Target, a DUF1659 domain-containing protein from Sporomusaceae (possibly a single domain of it): MAVSKAVESSKMVLRVQTGLDAAGKAVYKNVSLSGLNPAAADADVYDAATALGGLQKDTVASVLRVDQGHLTNA

Starting antibody Fv: VH: EVQLVQSGAEVKKPGSSVKVSCKASGYTSNIPDTHWVRQAPGQGLEWIGYINPFFGATKYAQKFQGRVTLTSDKSTSTAYMELSSLRSEDTAVYYCARPDFDADSGWVWGQGTTVTVSS VL: DIQMTQSPSSLSASVGDRVTITCRASEHVDDFLSWYQQKPGKVPKLLIYNADSLEEGVPSRFSGSGSGTDFTLTISSLQPEDVATYYCQHDFTDSWTFGQGTRLEIK

The predicted pose of the binder on its target:
Amino acid sequence: MAVSKAVESSKMVLRVQTGLDAAGKAVYKNVSLSGLNPAAADADVYDAATALGGLQKDTVASVLRVDQGHLTNA
Amino acid sequence: EVQLVQSGAEVKKPGSSVKVSCKASGYTSNIPDTHWVRQAPGQGLEWIGYINPFFGATKYAQKFQGRVTLTSDKSTSTAYMELSSLRSEDTAVYYCARPDFDADSGWVWGQGTTVTVSS
Amino acid sequence: DIQMTQSPSSLSASVGDRVTITCRASEHVDDFLSWYQQKPGKVPKLLIYNADSLEEGVPSRFSGSGSGTDFTLTISSLQPEDVATYYCQHDFTDSWTFGQGTRLEIK
């Protein structure tokens, strides 16, 4: 028997740079997109993030994938 | 600037259904996810669910499973929430909210739609 | 689902007071925590996103802090226009949860 993870939900987050603060430090915003298929391959998720990043004006600094899952030992 | 404009107030009888619209302007036709939230008089904010037409996904809070349907129309940039089998406790202001791709805020909210369920 | 618990449920304070409202998540939500202000008959207004980032146009007397499970909204010097109900909300997962709200009044 092995421990496995059943991913129950996934979402994509585009971390975008929206500007600079008064000290010249980058300011970021998280743009969350719900309903990512938990079975989607990371490469396909990144391609989707690239397409979605093109729909808005701010530079995508990073792409996050948030998975929520249940661990079982069955 | 992104704006969300919701349909007007509704008065409904118990057992009927209501369909609230939420039209986005200032977005491209590929609308990101839309979340729905309600607030009964004197109560807090209660999440209903989301629809993401880009991923083709919907999710409903357990309380609403089986009574709520979320849909969207990409050609009109409009999201819809339909709630069936209405009861008096469904009397609330219903809000849509969406991520703000083009401005310096996290979520943009519609102005709210008052739904009153009474006999 | 992740539960969000606010404290206190209500409070009264005088103009000029420092006001602190807390929010506790039942599970780790990293910095995916927002604070909203809602005045009667109005839509919720975003004050703080990413736990500690001030939304554009929000007065600098508002600040947020915390990460993980424990978060705080602070009003450094309460003003009459700050009378409202305040909500925390997480969007760490694809489901949202709101705190029950904190009603703030002026003495």
């Amino acid at each position: 028997m092995a421990v496995s993870k059943a991913v129950e939900s996934s979402k994509m987050v585009l971390r975008v740079q929206t500007g600079l603060d008064a000290a010249g430090k980058a300011v970021y915003k998280n743009v969350s997109l719900s309903g990512l298929n938990p079975a989607a391959a990371d490469a396909d998720v990144y391609d989707a993030a690239t397409a979605l990043g093109g729909l808005q004006k701010d530079t995508v600094a990073s792409v996050l994938r948030v998975d929520q899952g249940h661990l079982t030992n069955a | 600037e992104v704006q969300l404009v919701q349909s007007g107030a509704e008065v409904k009888k118990p057992g009927s259904s209501v369909k609230v619209s939420c039209k986005a302007s200032g977005y491209t036709s590929n609308i990101p996810d839309t979340h729905w939230v309600r607030q009964a008089p004197g109560q807090g904010l209660e999440w209903i669910g989301y629809i993401n037409p880009f991923f083709g996904a919907t999710k409903y809070a357990q309380k609403f499973q089986g009574r709520v349907t979320l849909t969207s129309d990409k050609s009109t940039s409009t999201a819809y929430m339909e709630l069936s089998s209405l009861r008096s406790e469904d009397t609330a202001v219903y809000y849509c909210a969406r991520p703000d791709f083009d401005a310096d805020s996290g979520w943009v909210w519609g102005q709210g739609t008052t739904v009153t369920v009474s006999s | 689902d992740i539960q969000m618990t606010q404290s206190p449920s209500s409070l009264s304070a005088s103009v000029g007071d420092r006001v602190t409202i807390t929010c506790r998540a039942s599970e780790h939500v990293d910095d995916f925590l927002s604070w909203y202000q809602q005045k009667p008959g109005k839509v919720p207004k975003l004050l703080i996103y990413n736990a500690d980032s001030l939304e554009e146009g929000v007065p600098s007397r508002f600040s947020g802090s915390g990460s993980g499970t424990d978060f705080t909204l602070t009003i450094s010097s309460l003003q009459p226009e700050d009378v409202a109900t305040y909500y925390c909300q997480h969007d760490f997962t694809d489901s949202w949860t709101f705190g029950q709200g904190t009603r703030l009044e002026i003495k």

The site lay mainly along the target's strands. In the starting model, the heavy chain covered target Lys29 to Leu36 and reached Leu52 and Gln56, while the light chain met Lys11, Val13, Lys29, Asn30, Ser34, Val66 and Gln68. Numbering is sequential along each chain and follows no antibody scheme. All structures and effects were computed, and none was measured experimentally. Each design was built on and compared with the best so far, called the reference.

Light-chain D94F replaced a CDR-L3 aspartate that rested against target Lys11 and Ser34. Predicted affinity fell. No reliable pose emerged, so the cause was uncertain, although a large hydrophobic ring may have suited these polar neighbours poorly.

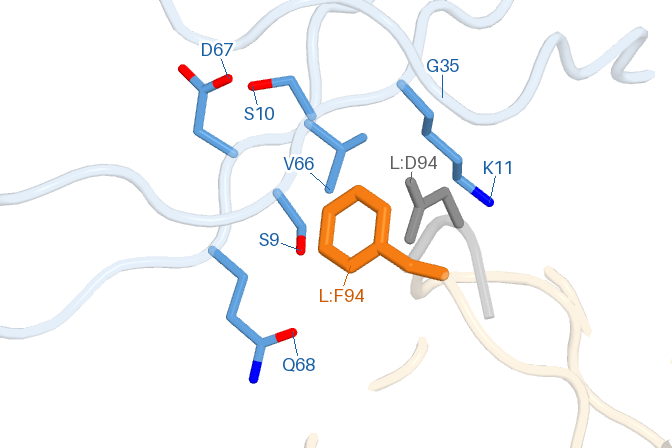
Light-chain D94F, with the old side chain in gray, the new one in orange and target residues, including Lys11 and Gln68, in blue. These views use one predicted model apiece and draw its polar contacts as dashes; some don't hold up in repeat predictions, and the text doesn't count them.

Heavy-chain N52P altered a CDR-H2 asparagine that hydrogen-bonded to the backbone of target Ser34. The substitution was predicted to destabilize the complex severely. The model could not place this antibody with confidence. Proline restricts the backbone and may have distorted the loop.

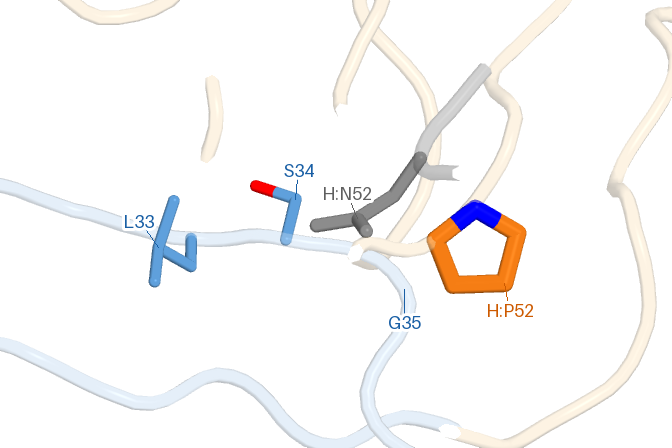
Heavy-chain N52P beside target Leu33, Ser34 and Gly35.

Heavy-chain F101W enlarged a CDR-H3 ring that lay against target Val31, Leu33 and Gln56. Predicted affinity rose, and this design became the reference. Trp101 kept Val31 and Gln56, left Leu33 and formed a backbone hydrogen bond with target Lys29. Heavy-chain Ile31 now reached target Leu52, heavy-chain Phe54 reached Leu33, and light-chain Phe32 reached Leu64. This wider hydrophobic packing may have outweighed the loss of hydrogen bonds from heavy-chain His35 and Asn52 to target Ser34.

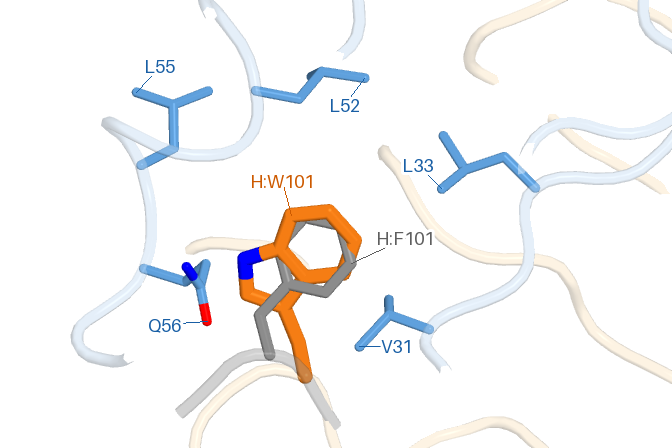
Heavy-chain F101W among target Val31, Leu33, Leu52, Leu55 and Gln56.

Heavy-chain F55Y added a hydroxyl to a CDR-H2 ring that touched target Met12 and the stretch from Leu33 to Leu36. By the model, this design was less likely to bind. Tyr55 held that stretch but lost Met12, and neighbouring Phe54 lost target Leu33. The largely nonpolar patch probably accommodated the hydroxyl poorly.

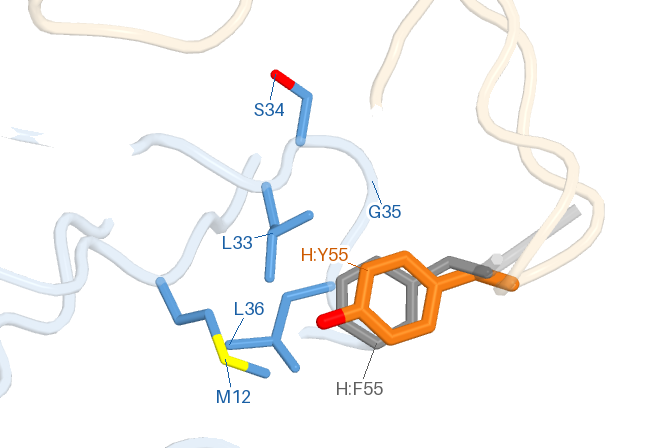
Heavy-chain F55Y with target Met12 and Leu33 to Leu36.

Light-chain F92I changed a CDR-L3 residue whose ring met target Val66 and whose backbone hydrogen-bonded to Lys11. Predicted affinity stayed about level, and the reference was retained. Ile92 kept the hydrogen bond but no longer reached Val66, suggesting that this packing contributed little.

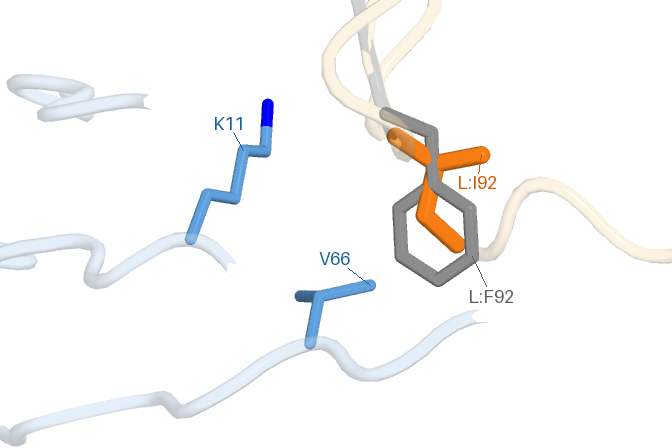
Light-chain F92I near target Lys11 and Val66.

Heavy-chain N52S shortened an asparagine that, in the current reference, only grazed target Leu33 and Ser34. The substitution was expected to leave affinity essentially unchanged and was not adopted. Ser52 restored the hydrogen bond to the Ser34 backbone, so a small polar residue fitted, but the bond itself appeared to be worth little.

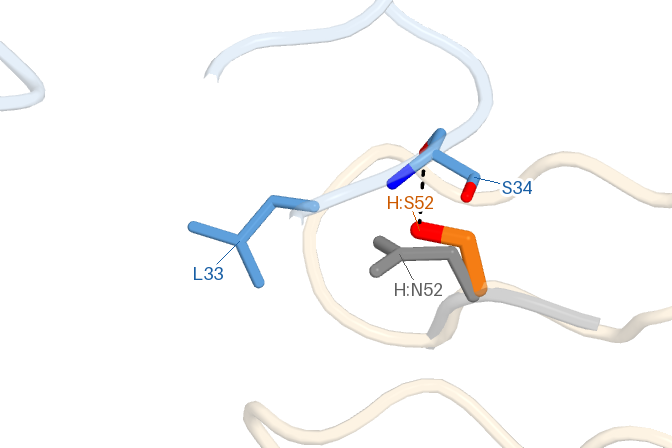
Heavy-chain N52S next to target Leu33 and Ser34.

Heavy-chain P99D placed an acid at a CDR-H3 position that had no consistent contact with the target. It was expected to enhance affinity and joined F101W in the reference. Asp99 formed a salt bridge with target Lys29. In the same loop, the Ser105 backbone also bonded to that lysine, Trp101 reached target Leu52, and Asp104 met target Thr18. Charge pairing was the likely source of the gain, although removing the proline may also have let the loop settle closer.

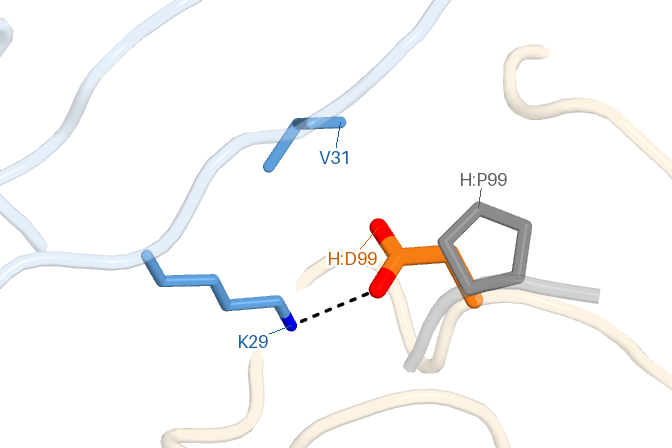
Heavy-chain P99D with target Lys29 and Val31.

Heavy-chain A57S added a hydroxyl to a CDR-H2 alanine lying against target Gly35. Predicted stability was much the same, and the alanine was kept. Ser57 preserved that contact and hydrogen-bonded to the backbone of target Ser34. The new bond may only have repaid the cost of taking water away from the two polar groups.

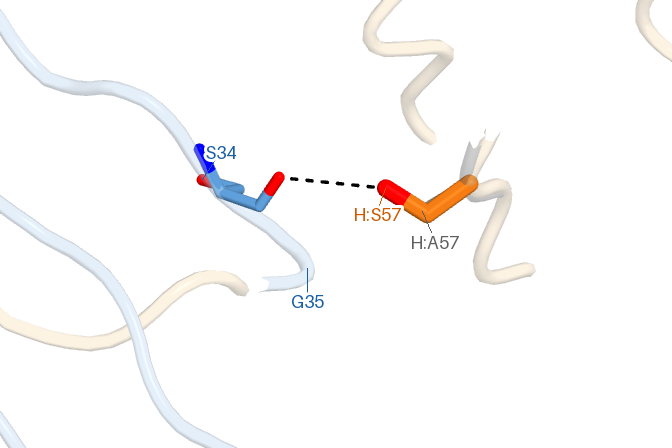
Heavy-chain A57S beside target Ser34 and Gly35.

Heavy-chain N52Y put an aromatic ring in place of the asparagine at the edge of target Leu33 and Ser34. Predicted affinity fell sharply. Tyr52 and heavy-chain Trp101 both contacted Leu33, but heavy-chain Ile31, Asp33 and Phe54 all lost it. The bulky ring seemed to crowd out the residues already arranged around this leucine.

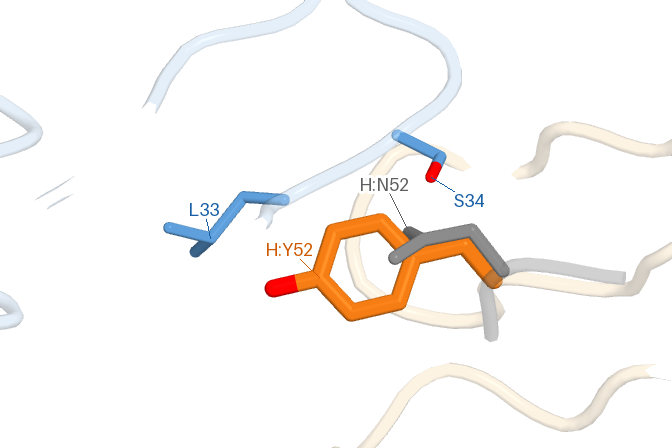
Heavy-chain N52Y with target Leu33 and Ser34.

Heavy-chain D33S removed a CDR-H1 carboxylate. Asp33 had packed against target Leu33 and Ser34 and hydrogen-bonded to both the backbone and side chain of Ser34. The model rated the design much less likely to bind. Ser33 scarcely reached Ser34, and new contacts from heavy-chain Tyr50, Asn52 and Trp101 did not compensate. The aspartate therefore appeared to be an anchor.

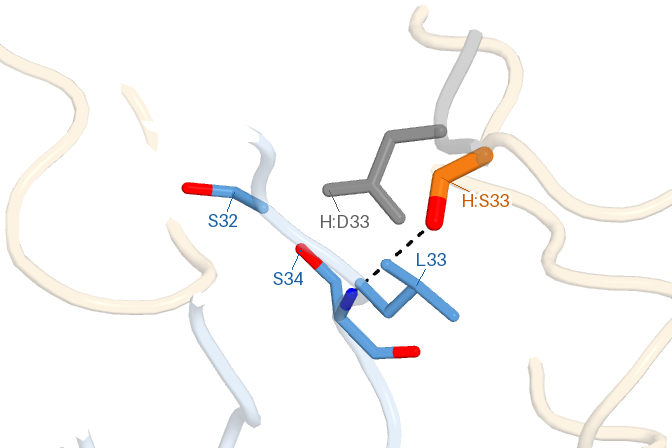
Heavy-chain D33S opposite target Ser32, Leu33 and Ser34.

Heavy-chain Y50A truncated a CDR-H2 tyrosine that covered target Ser34 and hydrogen-bonded to the Gly35 backbone. This was expected to reduce affinity. Ala50 made no lasting contact, presumably because it was too short to span the gap, and a new contact between light-chain Asp94 and target Ser34 did not make up the loss.

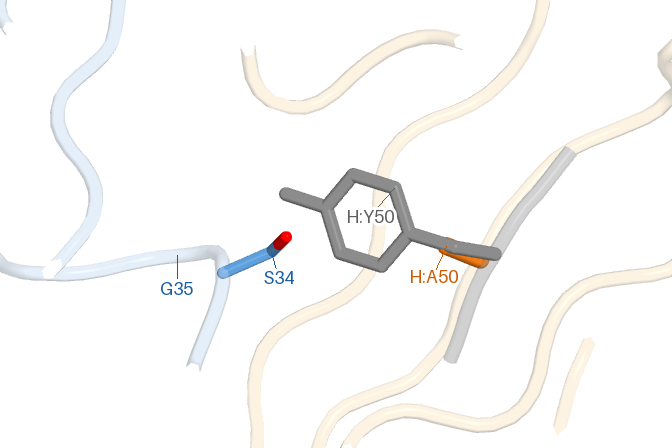
Heavy-chain Y50A with target Ser34 and Gly35.

Light-chain F92P introduced proline where phenylalanine touched target Val66 and bonded through its backbone to Lys11. The complex was predicted to be strongly destabilized. The Lys11 bond survived, and light-chain Thr93 gained contacts with target Ser9, Val66 and Gln68. Farther away, light-chain Asp31 lost its salt bridge to target Arg15, and heavy-chain Asp102 and Asp104 lost packing against Gln56 and Thr18. Such scattered changes suggested that proline reshaped the loop and shifted how the antibody sat.

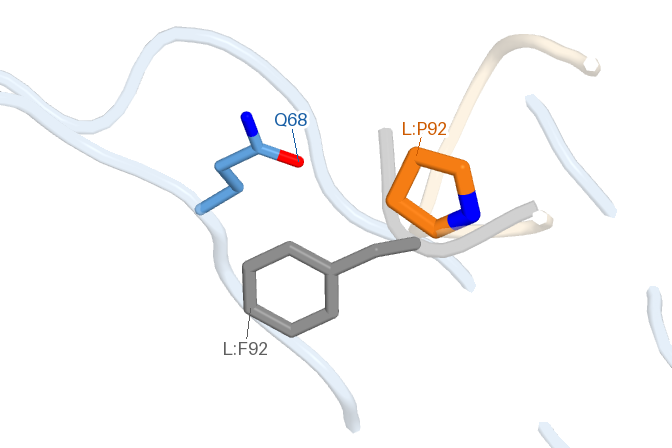
Light-chain F92P near target Gln68, with the old binder superposed on the new pose.

Light-chain D30Q neutralized a CDR-L1 aspartate that formed a salt bridge with target Arg15. Predicted affinity hardly moved, and the reference stood. Gln30 only brushed target Leu64, and the bridge between light-chain Asp52 and target Lys25 also disappeared. Light-chain Asp31 still paired with Arg15, which may have made a second acid redundant.

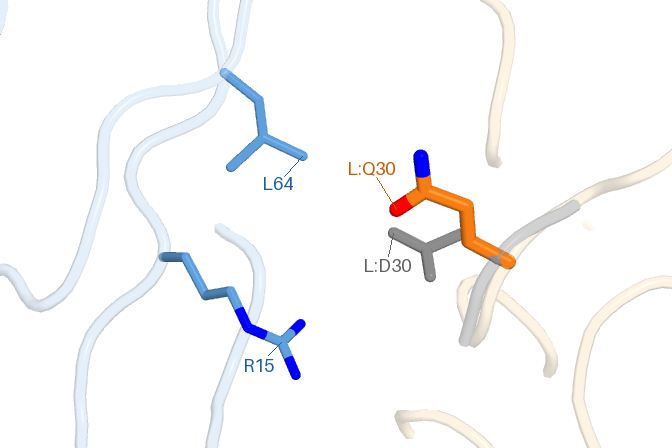
Light-chain D30Q with target Arg15 and Leu64.

Heavy-chain D33Y exchanged the aspartate that contacted target Leu33 and hydrogen-bonded to Ser34 for a large neutral residue. A steep fall in predicted affinity followed. Tyr33 still bonded to Ser34, added a bond to the target Ser32 backbone and packed against Ser32 and Leu33. However, heavy-chain Asp99 lost its salt bridge to target Lys29, while heavy-chain Ile31 and Asp104 lost Leu33 and Thr18. Making room for the ring probably disturbed the wider interface despite good local contacts.

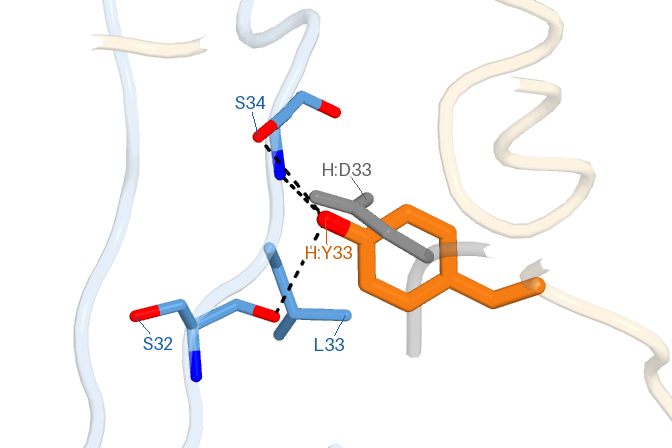
Heavy-chain D33Y beside target Ser32, Leu33 and Ser34, with the old binder superposed on the new pose.

Light-chain F92Y added a hydroxyl to the phenylalanine that contacted target Val66 and Lys11. The modelled design was about as likely to bind as the reference and was not carried forward. Tyr92 reproduced both the packing and the backbone bond, and its hydroxyl apparently found no useful partner.

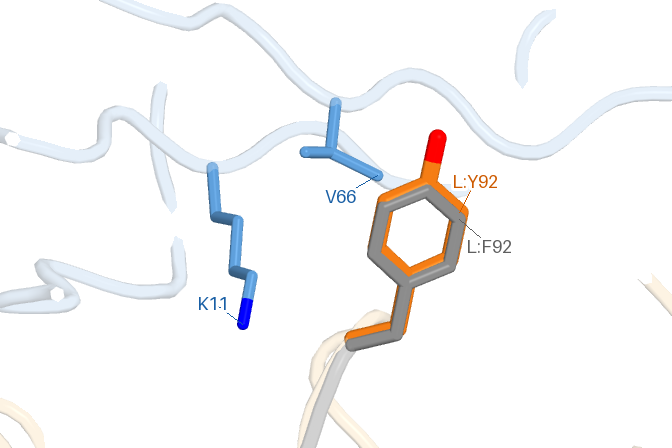
Light-chain F92Y next to target Lys11 and Val66.

Heavy-chain Y50I put a branched aliphatic residue in place of the tyrosine that engaged target Ser34 and the Gly35 backbone. Predicted affinity declined. Ile50 made only marginal contact with Ser34 and could not supply the hydrogen bond. Together with Y50A, this suggested a need for tyrosine's reach, its hydroxyl or both.

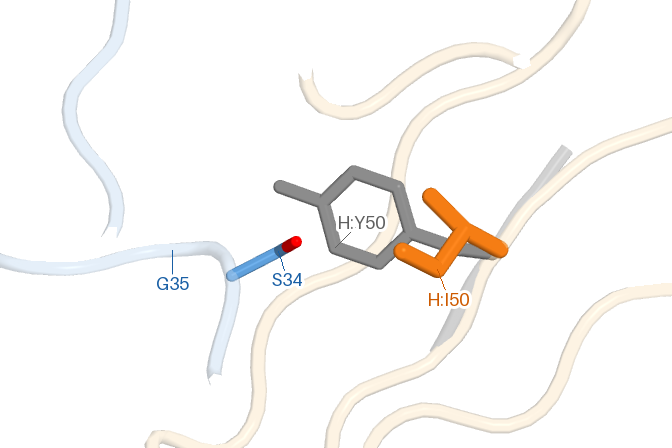
Heavy-chain Y50I near target Ser34 and Gly35.

Heavy-chain W101F restored the original residue where tryptophan now contacted target Val31, Leu52 and Gln56 and hydrogen-bonded to the Leu55 backbone. Predicted affinity was about unchanged, and Trp101 stayed in the reference. Phe101 lay against target Val31, Leu55 and Gln56. The earlier advantage of tryptophan thus seemed to depend on context, with either ring serving once heavy-chain Asp99 was present.

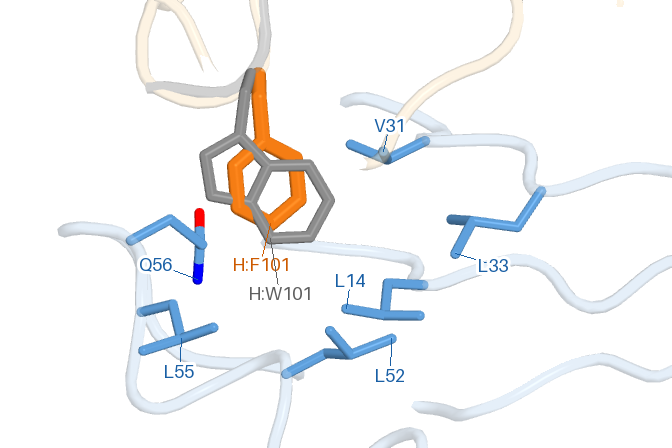
Heavy-chain W101F among target Val31, Leu52, Leu55 and Gln56.

Light-chain T93V swapped a hydroxyl for a methyl in a CDR-L3 residue that touched target Gln68 and bonded through its backbone to Lys11. It was predicted to destabilize the complex. Val93 kept Gln68 and gained target Val66 but lost the Lys11 bond. Several distant contacts also went, including those of light-chain Phe32 with target Leu64 and of heavy-chain Asp102 with the Lys57 backbone. The threonine hydroxyl may have helped to position the loop.

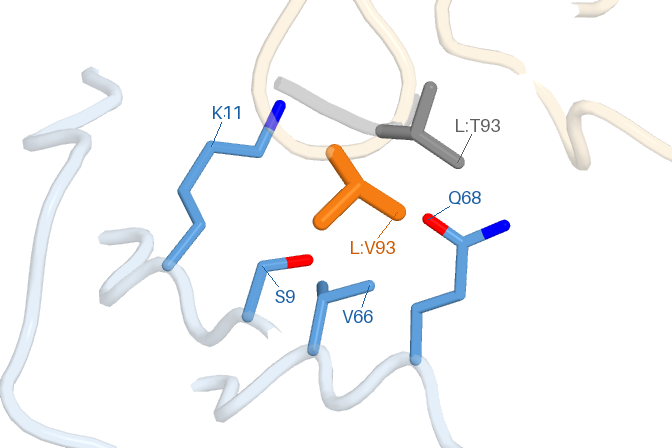
Light-chain T93V with target Ser9, Lys11, Val66 and Gln68.

The best design overall carried heavy-chain P99D and F101W with an unchanged light chain. Its predicted affinity was far above that of the starting antibody, and its interface was modelled with moderate confidence.

Final antibody Fv: VH: EVQLVQSGAEVKKPGSSVKVSCKASGYTSNIPDTHWVRQAPGQGLEWIGYINPFFGATKYAQKFQGRVTLTSDKSTSTAYMELSSLRSEDTAVYYCARDDWDADSGWVWGQGTTVTVSS VL: DIQMTQSPSSLSASVGDRVTITCRASEHVDDFLSWYQQKPGKVPKLLIYNADSLEEGVPSRFSGSGSGTDFTLTISSLQPEDVATYYCQHDFTDSWTFGQGTRLEIK

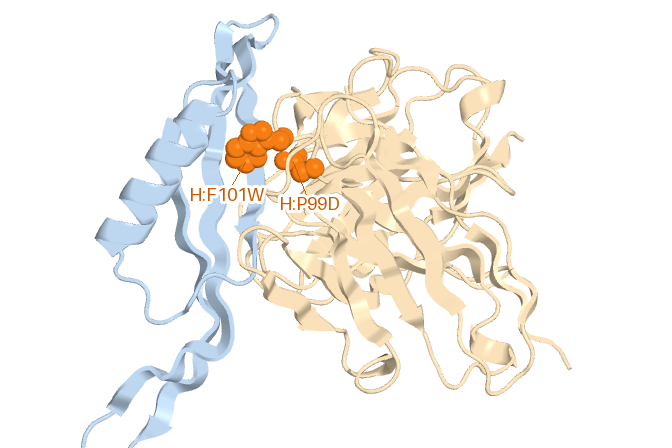
The final complex, with the target in pale blue, the binder in pale orange and the side chains from heavy-chain P99D and F101W as orange spheres.

Taken together, the predictions favored a binder that fitted closely around target Leu33 to Gly35 and offered a negative charge to Lys29. On the heavy chain, this meant aspartate at 33 to hydrogen-bond with Ser34, tyrosine at 50 to reach the Gly35 backbone, and phenylalanine at 55 for the nonpolar patch at Met12. It also meant a small polar residue at 52, aspartate at 99 for the salt bridge, and an aromatic ring at 101 against target Val31 and Gln56. On the light chain, the predictions favored preserving the CDR-L3 backbone bonds to target Lys11, with threonine preferred to valine at 93 and aspartate to phenylalanine at 94. Light-chain position 92 tolerated isoleucine or tyrosine, light-chain 30 glutamine, and heavy-chain 57 serine. The changes most strongly disfavored were proline at heavy-chain 52 or light-chain 92, a bulky ring at heavy-chain 33 or 52, and shortening heavy-chain Asp33 to serine.